# A nanobody against signal peptidase I, side chain by side chain

Let's begin with a tryptophan. It is the only one in our binding site on Rossellomorea signal peptidase I, and it sits on a strand just past a helix lined with hydrophobic residues. Every structure and binding effect we discuss is computed, and none is measured.

Here is the target: MLANQEAIHLISNVMKKHKWIDLLAQGTSMFPYIQDGDVCTFVTCSPAELQKGDTALYHTVQGKLVTHRFVKQQTINEDTFYIFKGDTNLGFDEPVGDQQIVGKLIYIKRRRRRISAESVRSILWSKAILLLPYLSQWLRSYLNSRDTVRN

And here is our starting nanobody: EVQLVESGGGVVQPGGSLRLSCAASGFTFSDYVMHWVRQAPGKGPEWVSSIFGISGQTLYADSVKGRFTISRDNSKNTLYLQMNSLRPEDTALYYCARTELTINGDTDEDFYLDYSSQGTLVTVSS

Structure prediction before any mutation:
Amino acid sequence: MLANQEAIHLISNVMKKHKWIDLLAQGTSMFPYIQDGDVCTFVTCSPAELQKGDTALYHTVQGKLVTHRFVKQQTINEDTFYIFKGDTNLGFDEPVGDQQIVGKLIYIKRRRRRISAESVRSILWSKAILLLPYLSQWLRSYLNSRDTVRN
Amino acid sequence: EVQLVESGGGVVQPGGSLRLSCAASGFTFSDYVMHWVRQAPGKGPEWVSSIFGISGQTLYADSVKGRFTISRDNSKNTLYLQMNSLRPEDTALYYCARTELTINGDTDEDFYLDYSSQGTLVTVSS
Repeated sequence: MLANQEAIHLISNVMKKHKWIDLLAQGTSMFPYIQDGDVCTFVTCSPAELQKGDTALYHTVQGKLVTHRFVKQQTINEDTFYIFKGDTNLGFDEPVGDQQIVGKLIYIKRRRRRISAESVRSILWSKAILLLPYLSQWLRSYLNSRDTVRN
Repeated sequence: EVQLVESGGGVVQPGGSLRLSCAASGFTFSDYVMHWVRQAPGKGPEWVSSIFGISGQTLYADSVKGRFTISRDNSKNTLYLQMNSLRPEDTALYYCARTELTINGDTDEDFYLDYSSQGTLVTVSS
């Protein structure tokens, strides 16, 4: 019954009805800002109003959910695309269309802590990670080493 | 492994109420979106309601809004459907199902309703 497009419709319906959604995070692409097991809160947003350094939720055409850091808009043949990057990735994601953007991150809930995406620390991190590409490289190297030891 | 076991179905008169339960095992219940799906005789499956594990947010098909209430108890790994003001068109075999929805996961799993259960029959008749 439910295909990848049905999952996208489920999420879209929640956002239309409630204007917000909480989702459980996996993976390390936004480490240490978003960690495995965090609960991320997203609100509806106008894609055109995204600012460099915002973290947003989008879906791929295959229905995969991605939350990465917004870098810039790019116009190709009069169509606007949105360029995202994971904090631990050296390259950019494939360009994202406006209909693929689900919402903007406002909170990260970790154990007893609540991290606001608008806090000074979040803003400073967003600037540092986008301005210092060696930071992304170092984080990826650290994560590779950490995961080897933990195995 | 994964098991979903429905109960609480039965025969009831129009305007009556029933409460369905779905006992889950073999997976981390709170990580999954849970669903109720029904199949009337001679028809295809119809989505009824969904509830998110983390947020508790709910969705309902238009045909059941205001009459049915989905809920879950993550400590008991149990999903519920309270059905009030039942109508003959609610007669169906009711199934629970699950869907994993996480962000930045590495899985290539298809997003589909995963149900491995017999369902519970609800009959609404005079």

Numbering runs sequentially along each chain, with no antibody scheme. We compare each design with the current lead, and a change stays only if it improves the prediction.

## The edges of the interface

Our first change is T58E, where the binder's threonine hydrogen-bonds through its backbone to target K17 and H18. Predicted binding stays level. Glutamate only grazes those residues, and binder L113 loses contact with target L2. An acid near the lysine apparently offers no net gain.

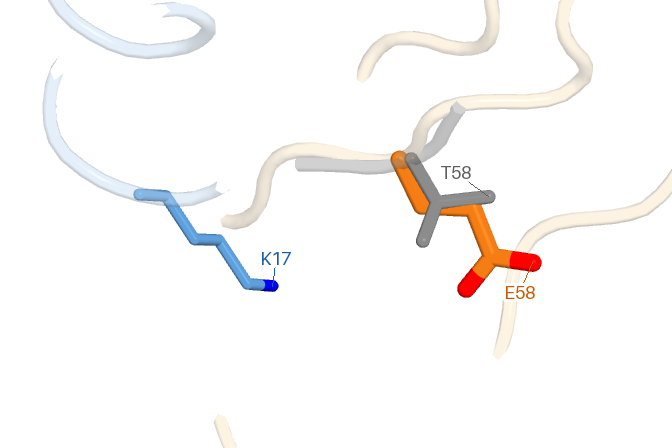
T58E beside target K17, with the old side chain gray, the new one orange and the target blue. Throughout, dashed lines are the polar contacts of just the one model drawn; only those that persist from model to model count as bonds in the text.

Next, D106F replaces an aspartate in the binder's long CDR3 loop that just brushes target K64. With this change, predicted binding is weakened. The complex cannot be modelled reliably, so we can only suspect that a large hydrophobic ring suits this spot poorly.

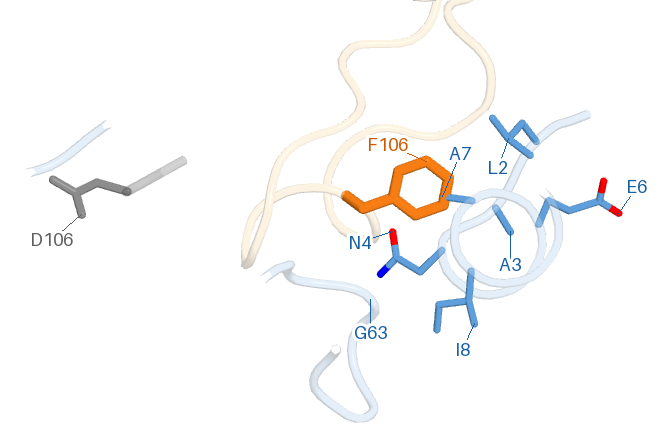
D106F laid onto the earlier design's pose, near target N4, A7 and G63.

Now take L113Y, at a leucine resting against target L2. The effect on computed binding is neutral. Tyrosine reaches target M1 as well as L2, but binder S55 loses its contact with target D22, and binder T58 its bond to target H18. Gains and losses may cancel.

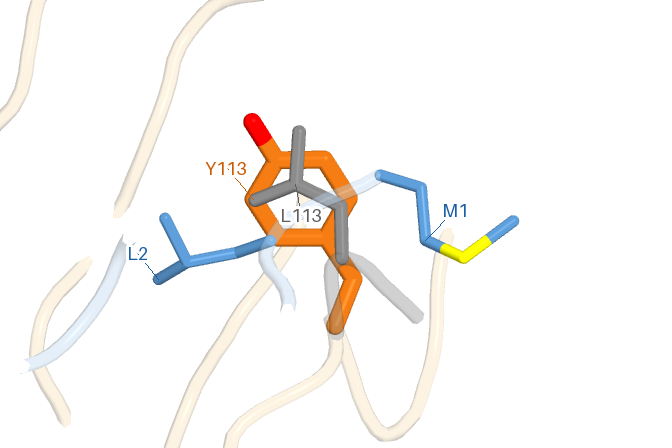
L113Y with target M1 and L2.

Next door, Y112D replaces a tyrosine that skims target L2. Expected binding holds steady. Aspartate finds no lasting contact, which suggests the ring contributes little here.

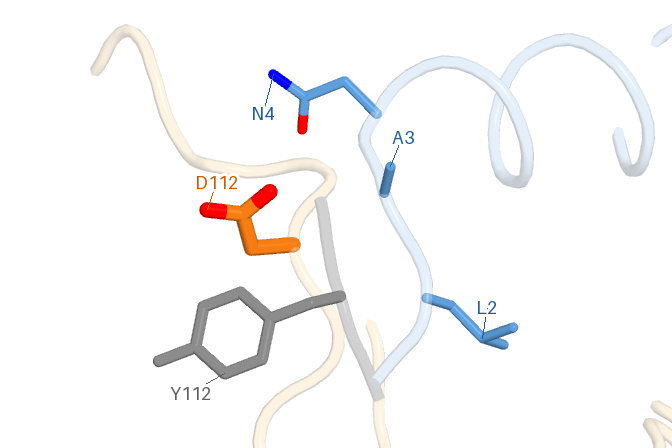
Y112D with target L2, A3 and N4.

## Along CDR3

Consider N104S. The binder's asparagine hydrogen-bonds to target S29 and the backbone of T67, rests against T67, and pairs backbone to backbone with target L65. When serine is introduced, predicted binding is weakened. No dependable pose emerges, but serine may be too short to span the same polar partners.

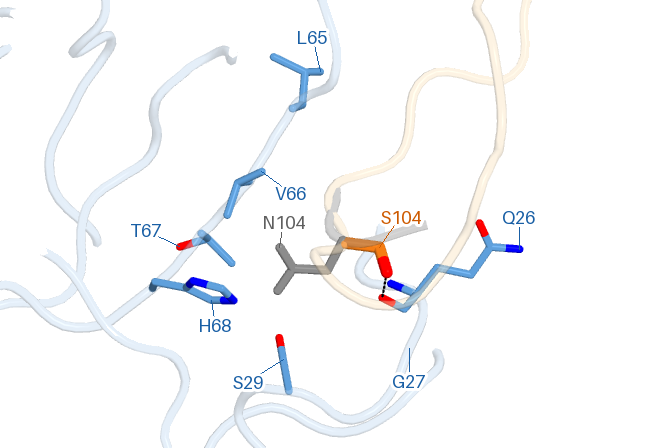
N104S among target S29, L65 and T67.

Still on the starting sequence, we come to D110P, at an aspartate in glancing contact with target N4. The predicted effect is positive, and this design becomes the current lead. Proline touches N4 just as lightly, so contacts don't explain the gain. Its rigid ring might help hold the loop in shape.

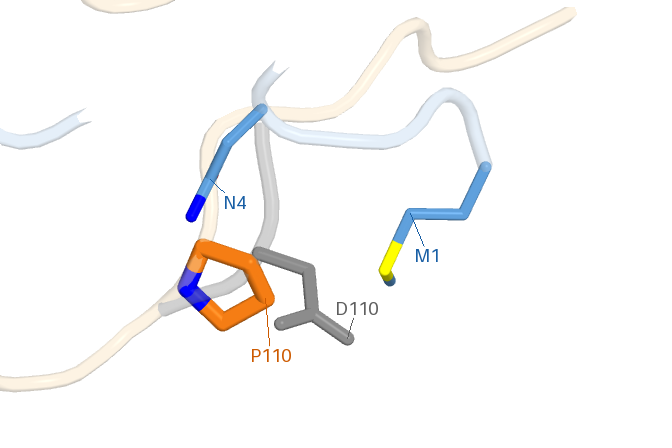
D110P with target M1 and N4.

Y115F removes the hydroxyl from a tyrosine with no consistent target contact. Modelled binding stays level. Phenylalanine also stays off the target, which probably explains the tolerance, although binder E100 gains a hydrogen bond to target Q26.

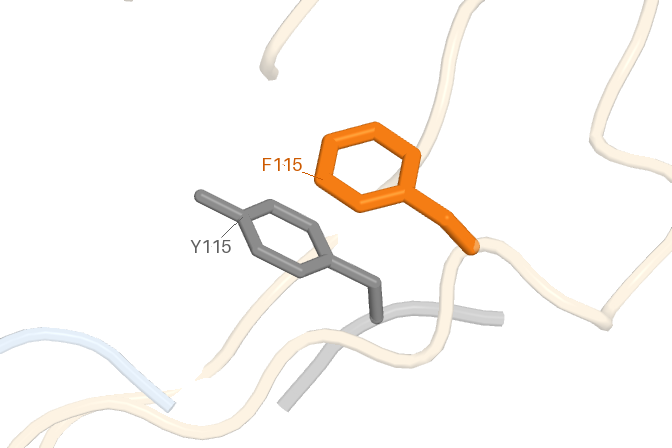
Y115F, with the old binder laid onto the new pose and no target residue close enough to draw.

N104S now comes up with P110 in place, the asparagine still bonding to target S29, L65 and T67. In this background, predicted binding is greatly weakened. Again the pose is uncertain, but both results point to a role for the amide's hydrogen bonds.

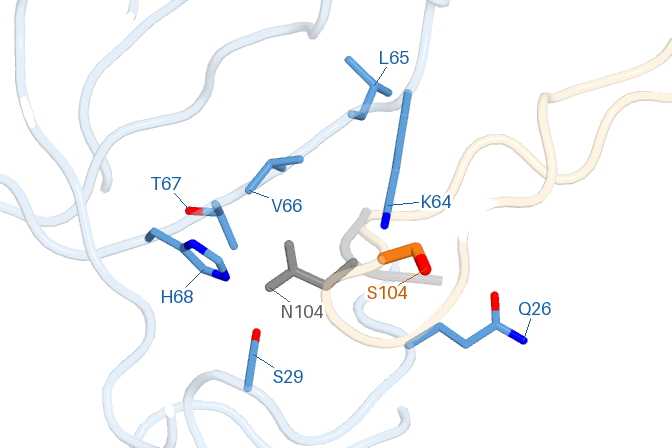
N104S with target S29, K64, L65 and T67.

F111Y adds a hydroxyl to a phenylalanine that lies against target A7 and bonds through its backbone to target N4. The effect on computed binding is positive, so Y111 joins P110 in the current lead. Tyrosine keeps those contacts, packs against target N4, K64 and L65, and hydrogen-bonds to the L65 backbone. Binder E109 also gains a backbone bond to K64. The hydroxyl plausibly ties the ring to the target's strand.

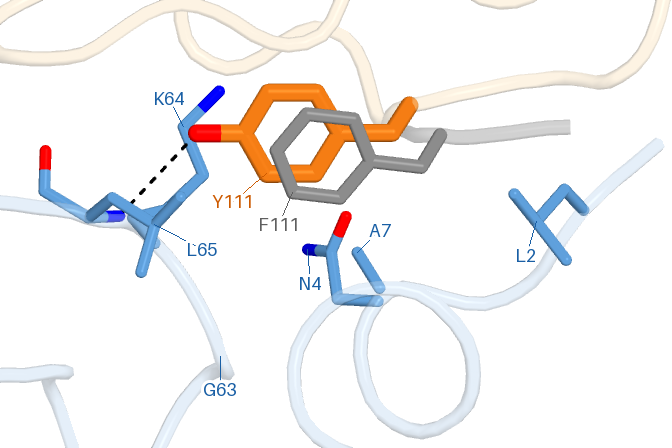
F111Y among target N4, A7, K64 and L65.

## The target's N-terminal region

Over by our tryptophan, we have Q57L. The binder's glutamine lies against target H18 and W20 and hydrogen-bonds to the W20 backbone. Predicted binding drops sharply. We have no trustworthy pose to inspect, but leucine's side chain cannot make that bond, a likely reason for the loss.

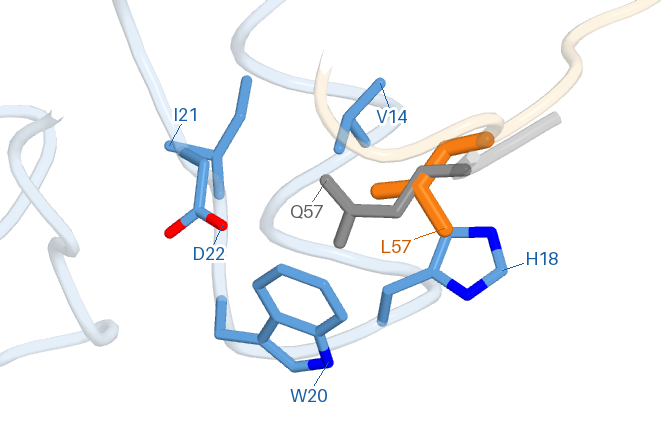
Q57L with target V14, H18 and W20.

Y112T shrinks a tyrosine that, in the current lead, leans on target M1. With threonine in place, expected binding is improved, and we carry the change forward. The new residue merely brushes target A3, leaving the gain unexplained. Aspartate here is neutral in the starting background, so smaller size alone may not be the answer.

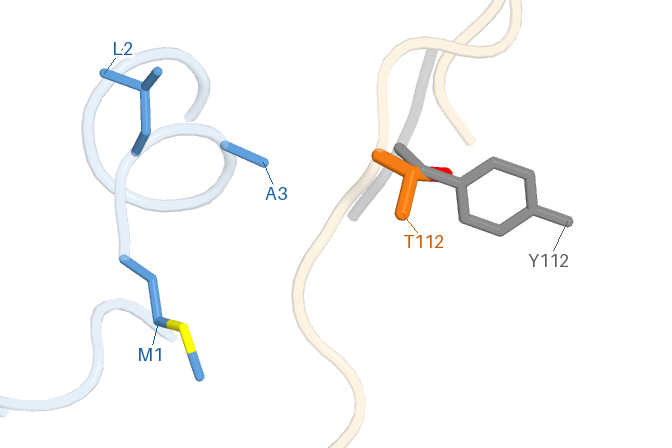
Y112T with target M1, L2 and A3.

Now L59F, where the binder's leucine sits on the target helix at L10, N13 and V14. The predicted effect is strongly negative. Phenylalanine keeps N13 and V14 but trades L10 for target K17. Elsewhere, a backbone bond to target K64 passes from binder E109 to G105, and binder Y115 meets target M1. The ring seems to fit the helix less well than leucine does.

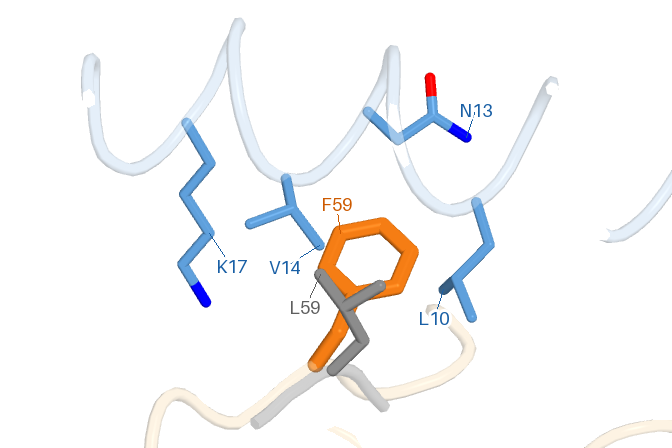
L59F against target L10, N13, V14 and K17.

F52Y adds a hydroxyl to a ring nestled against target V14 and I21. Computed binding drops steeply. Tyrosine keeps both and also touches target I11, while binder D31 and S55 lose target L24 and D22, respectively. Unlike at binder position 111, the hydroxyl finds no hydrogen bond to the target, and burying it among hydrophobic residues is probably costly.

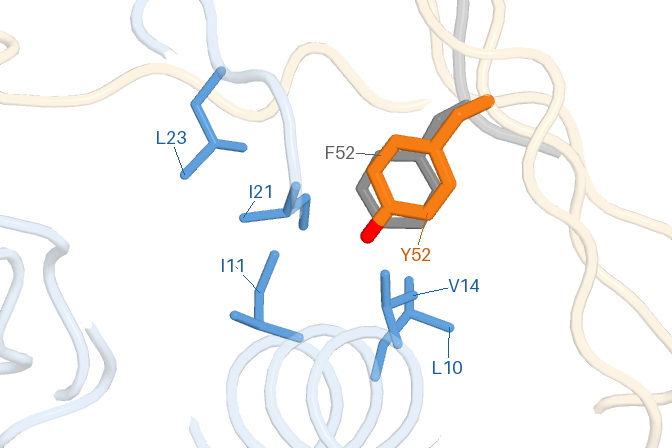
F52Y among target L10, I11, V14 and I21.

## The middle of CDR3

I103S replaces an isoleucine tucked among target L23, A25, C40, F42, L65 and T67, its backbone paired with target L24 and Q26. When this change enters the current lead, predicted binding is severely weakened. Serine preserves the backbone pairing and hydrogen-bonds to T67, but the packing disappears, as does binder S55's contact with target D22. A new polar bond apparently cannot make up for an emptied hydrophobic pocket.

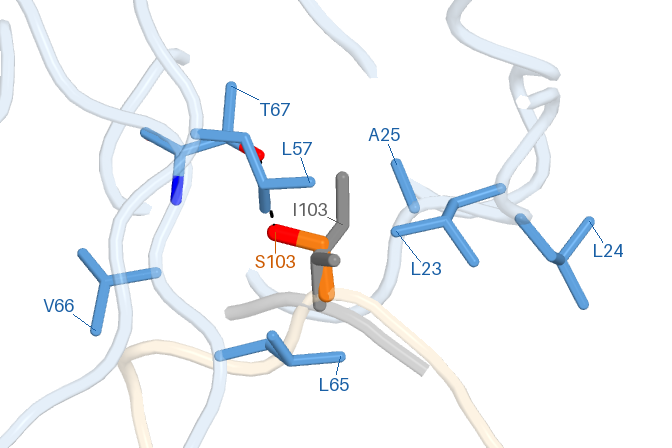
I103S with target L23, A25, L65 and T67.

T107D puts an acid in place of a threonine that hardly reaches target K64. The effect on predicted binding is positive, and the change stays. Aspartate is also in only faint contact, but neighbouring binder D106 gains a backbone hydrogen bond to K64. Attraction to the lysine, or a small shift of the loop, could be responsible.

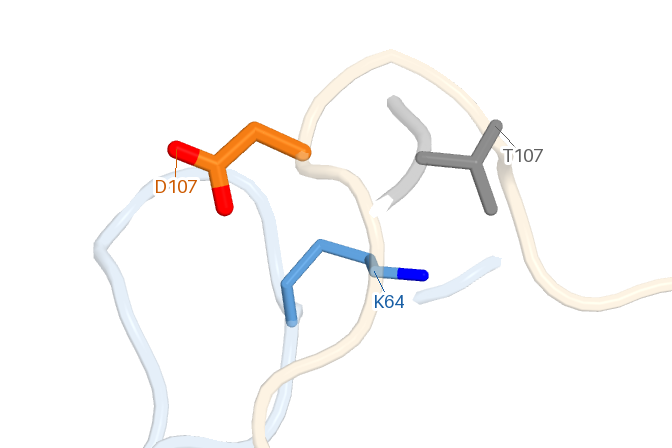
T107D near target K64, with the old binder laid onto the new pose.

## The interface as a whole

Our best design carries T107D/D110P/F111Y/Y112T and is predicted to bind far better than the start.

Here is its sequence: EVQLVESGGGVVQPGGSLRLSCAASGFTFSDYVMHWVRQAPGKGPEWVSSIFGISGQTLYADSVKGRFTISRDNSKNTLYLQMNSLRPEDTALYYCARTELTINGDDDEPYTLDYSSQGTLVTVSS

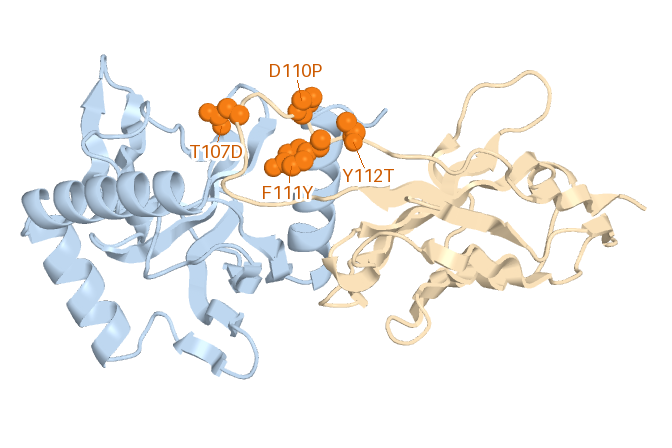
The whole final complex, with the target pale blue, the binder pale orange and the side chains that differ from the start as orange spheres.

So what does this target want? The predictions favor well-fitted hydrophobic side chains on the binder: isoleucine at 103 among the target's strands, with phenylalanine at 52 and leucine at 59 against its helix. They also favor polar groups that reach the target's backbone, namely glutamine at 57, asparagine at 104 and tyrosine at 111.

Around that core, they prefer aspartate at 107, proline at 110 and threonine at 112, for less certain reasons. Binder positions 58, 113 and 115 tolerate the changes tried without benefiting.

And they argue against shortening 103 or 104 to serine, replacing the amide at 57 with leucine, placing phenylalanine at 59 or 106, or adding a hydroxyl to the ring at 52.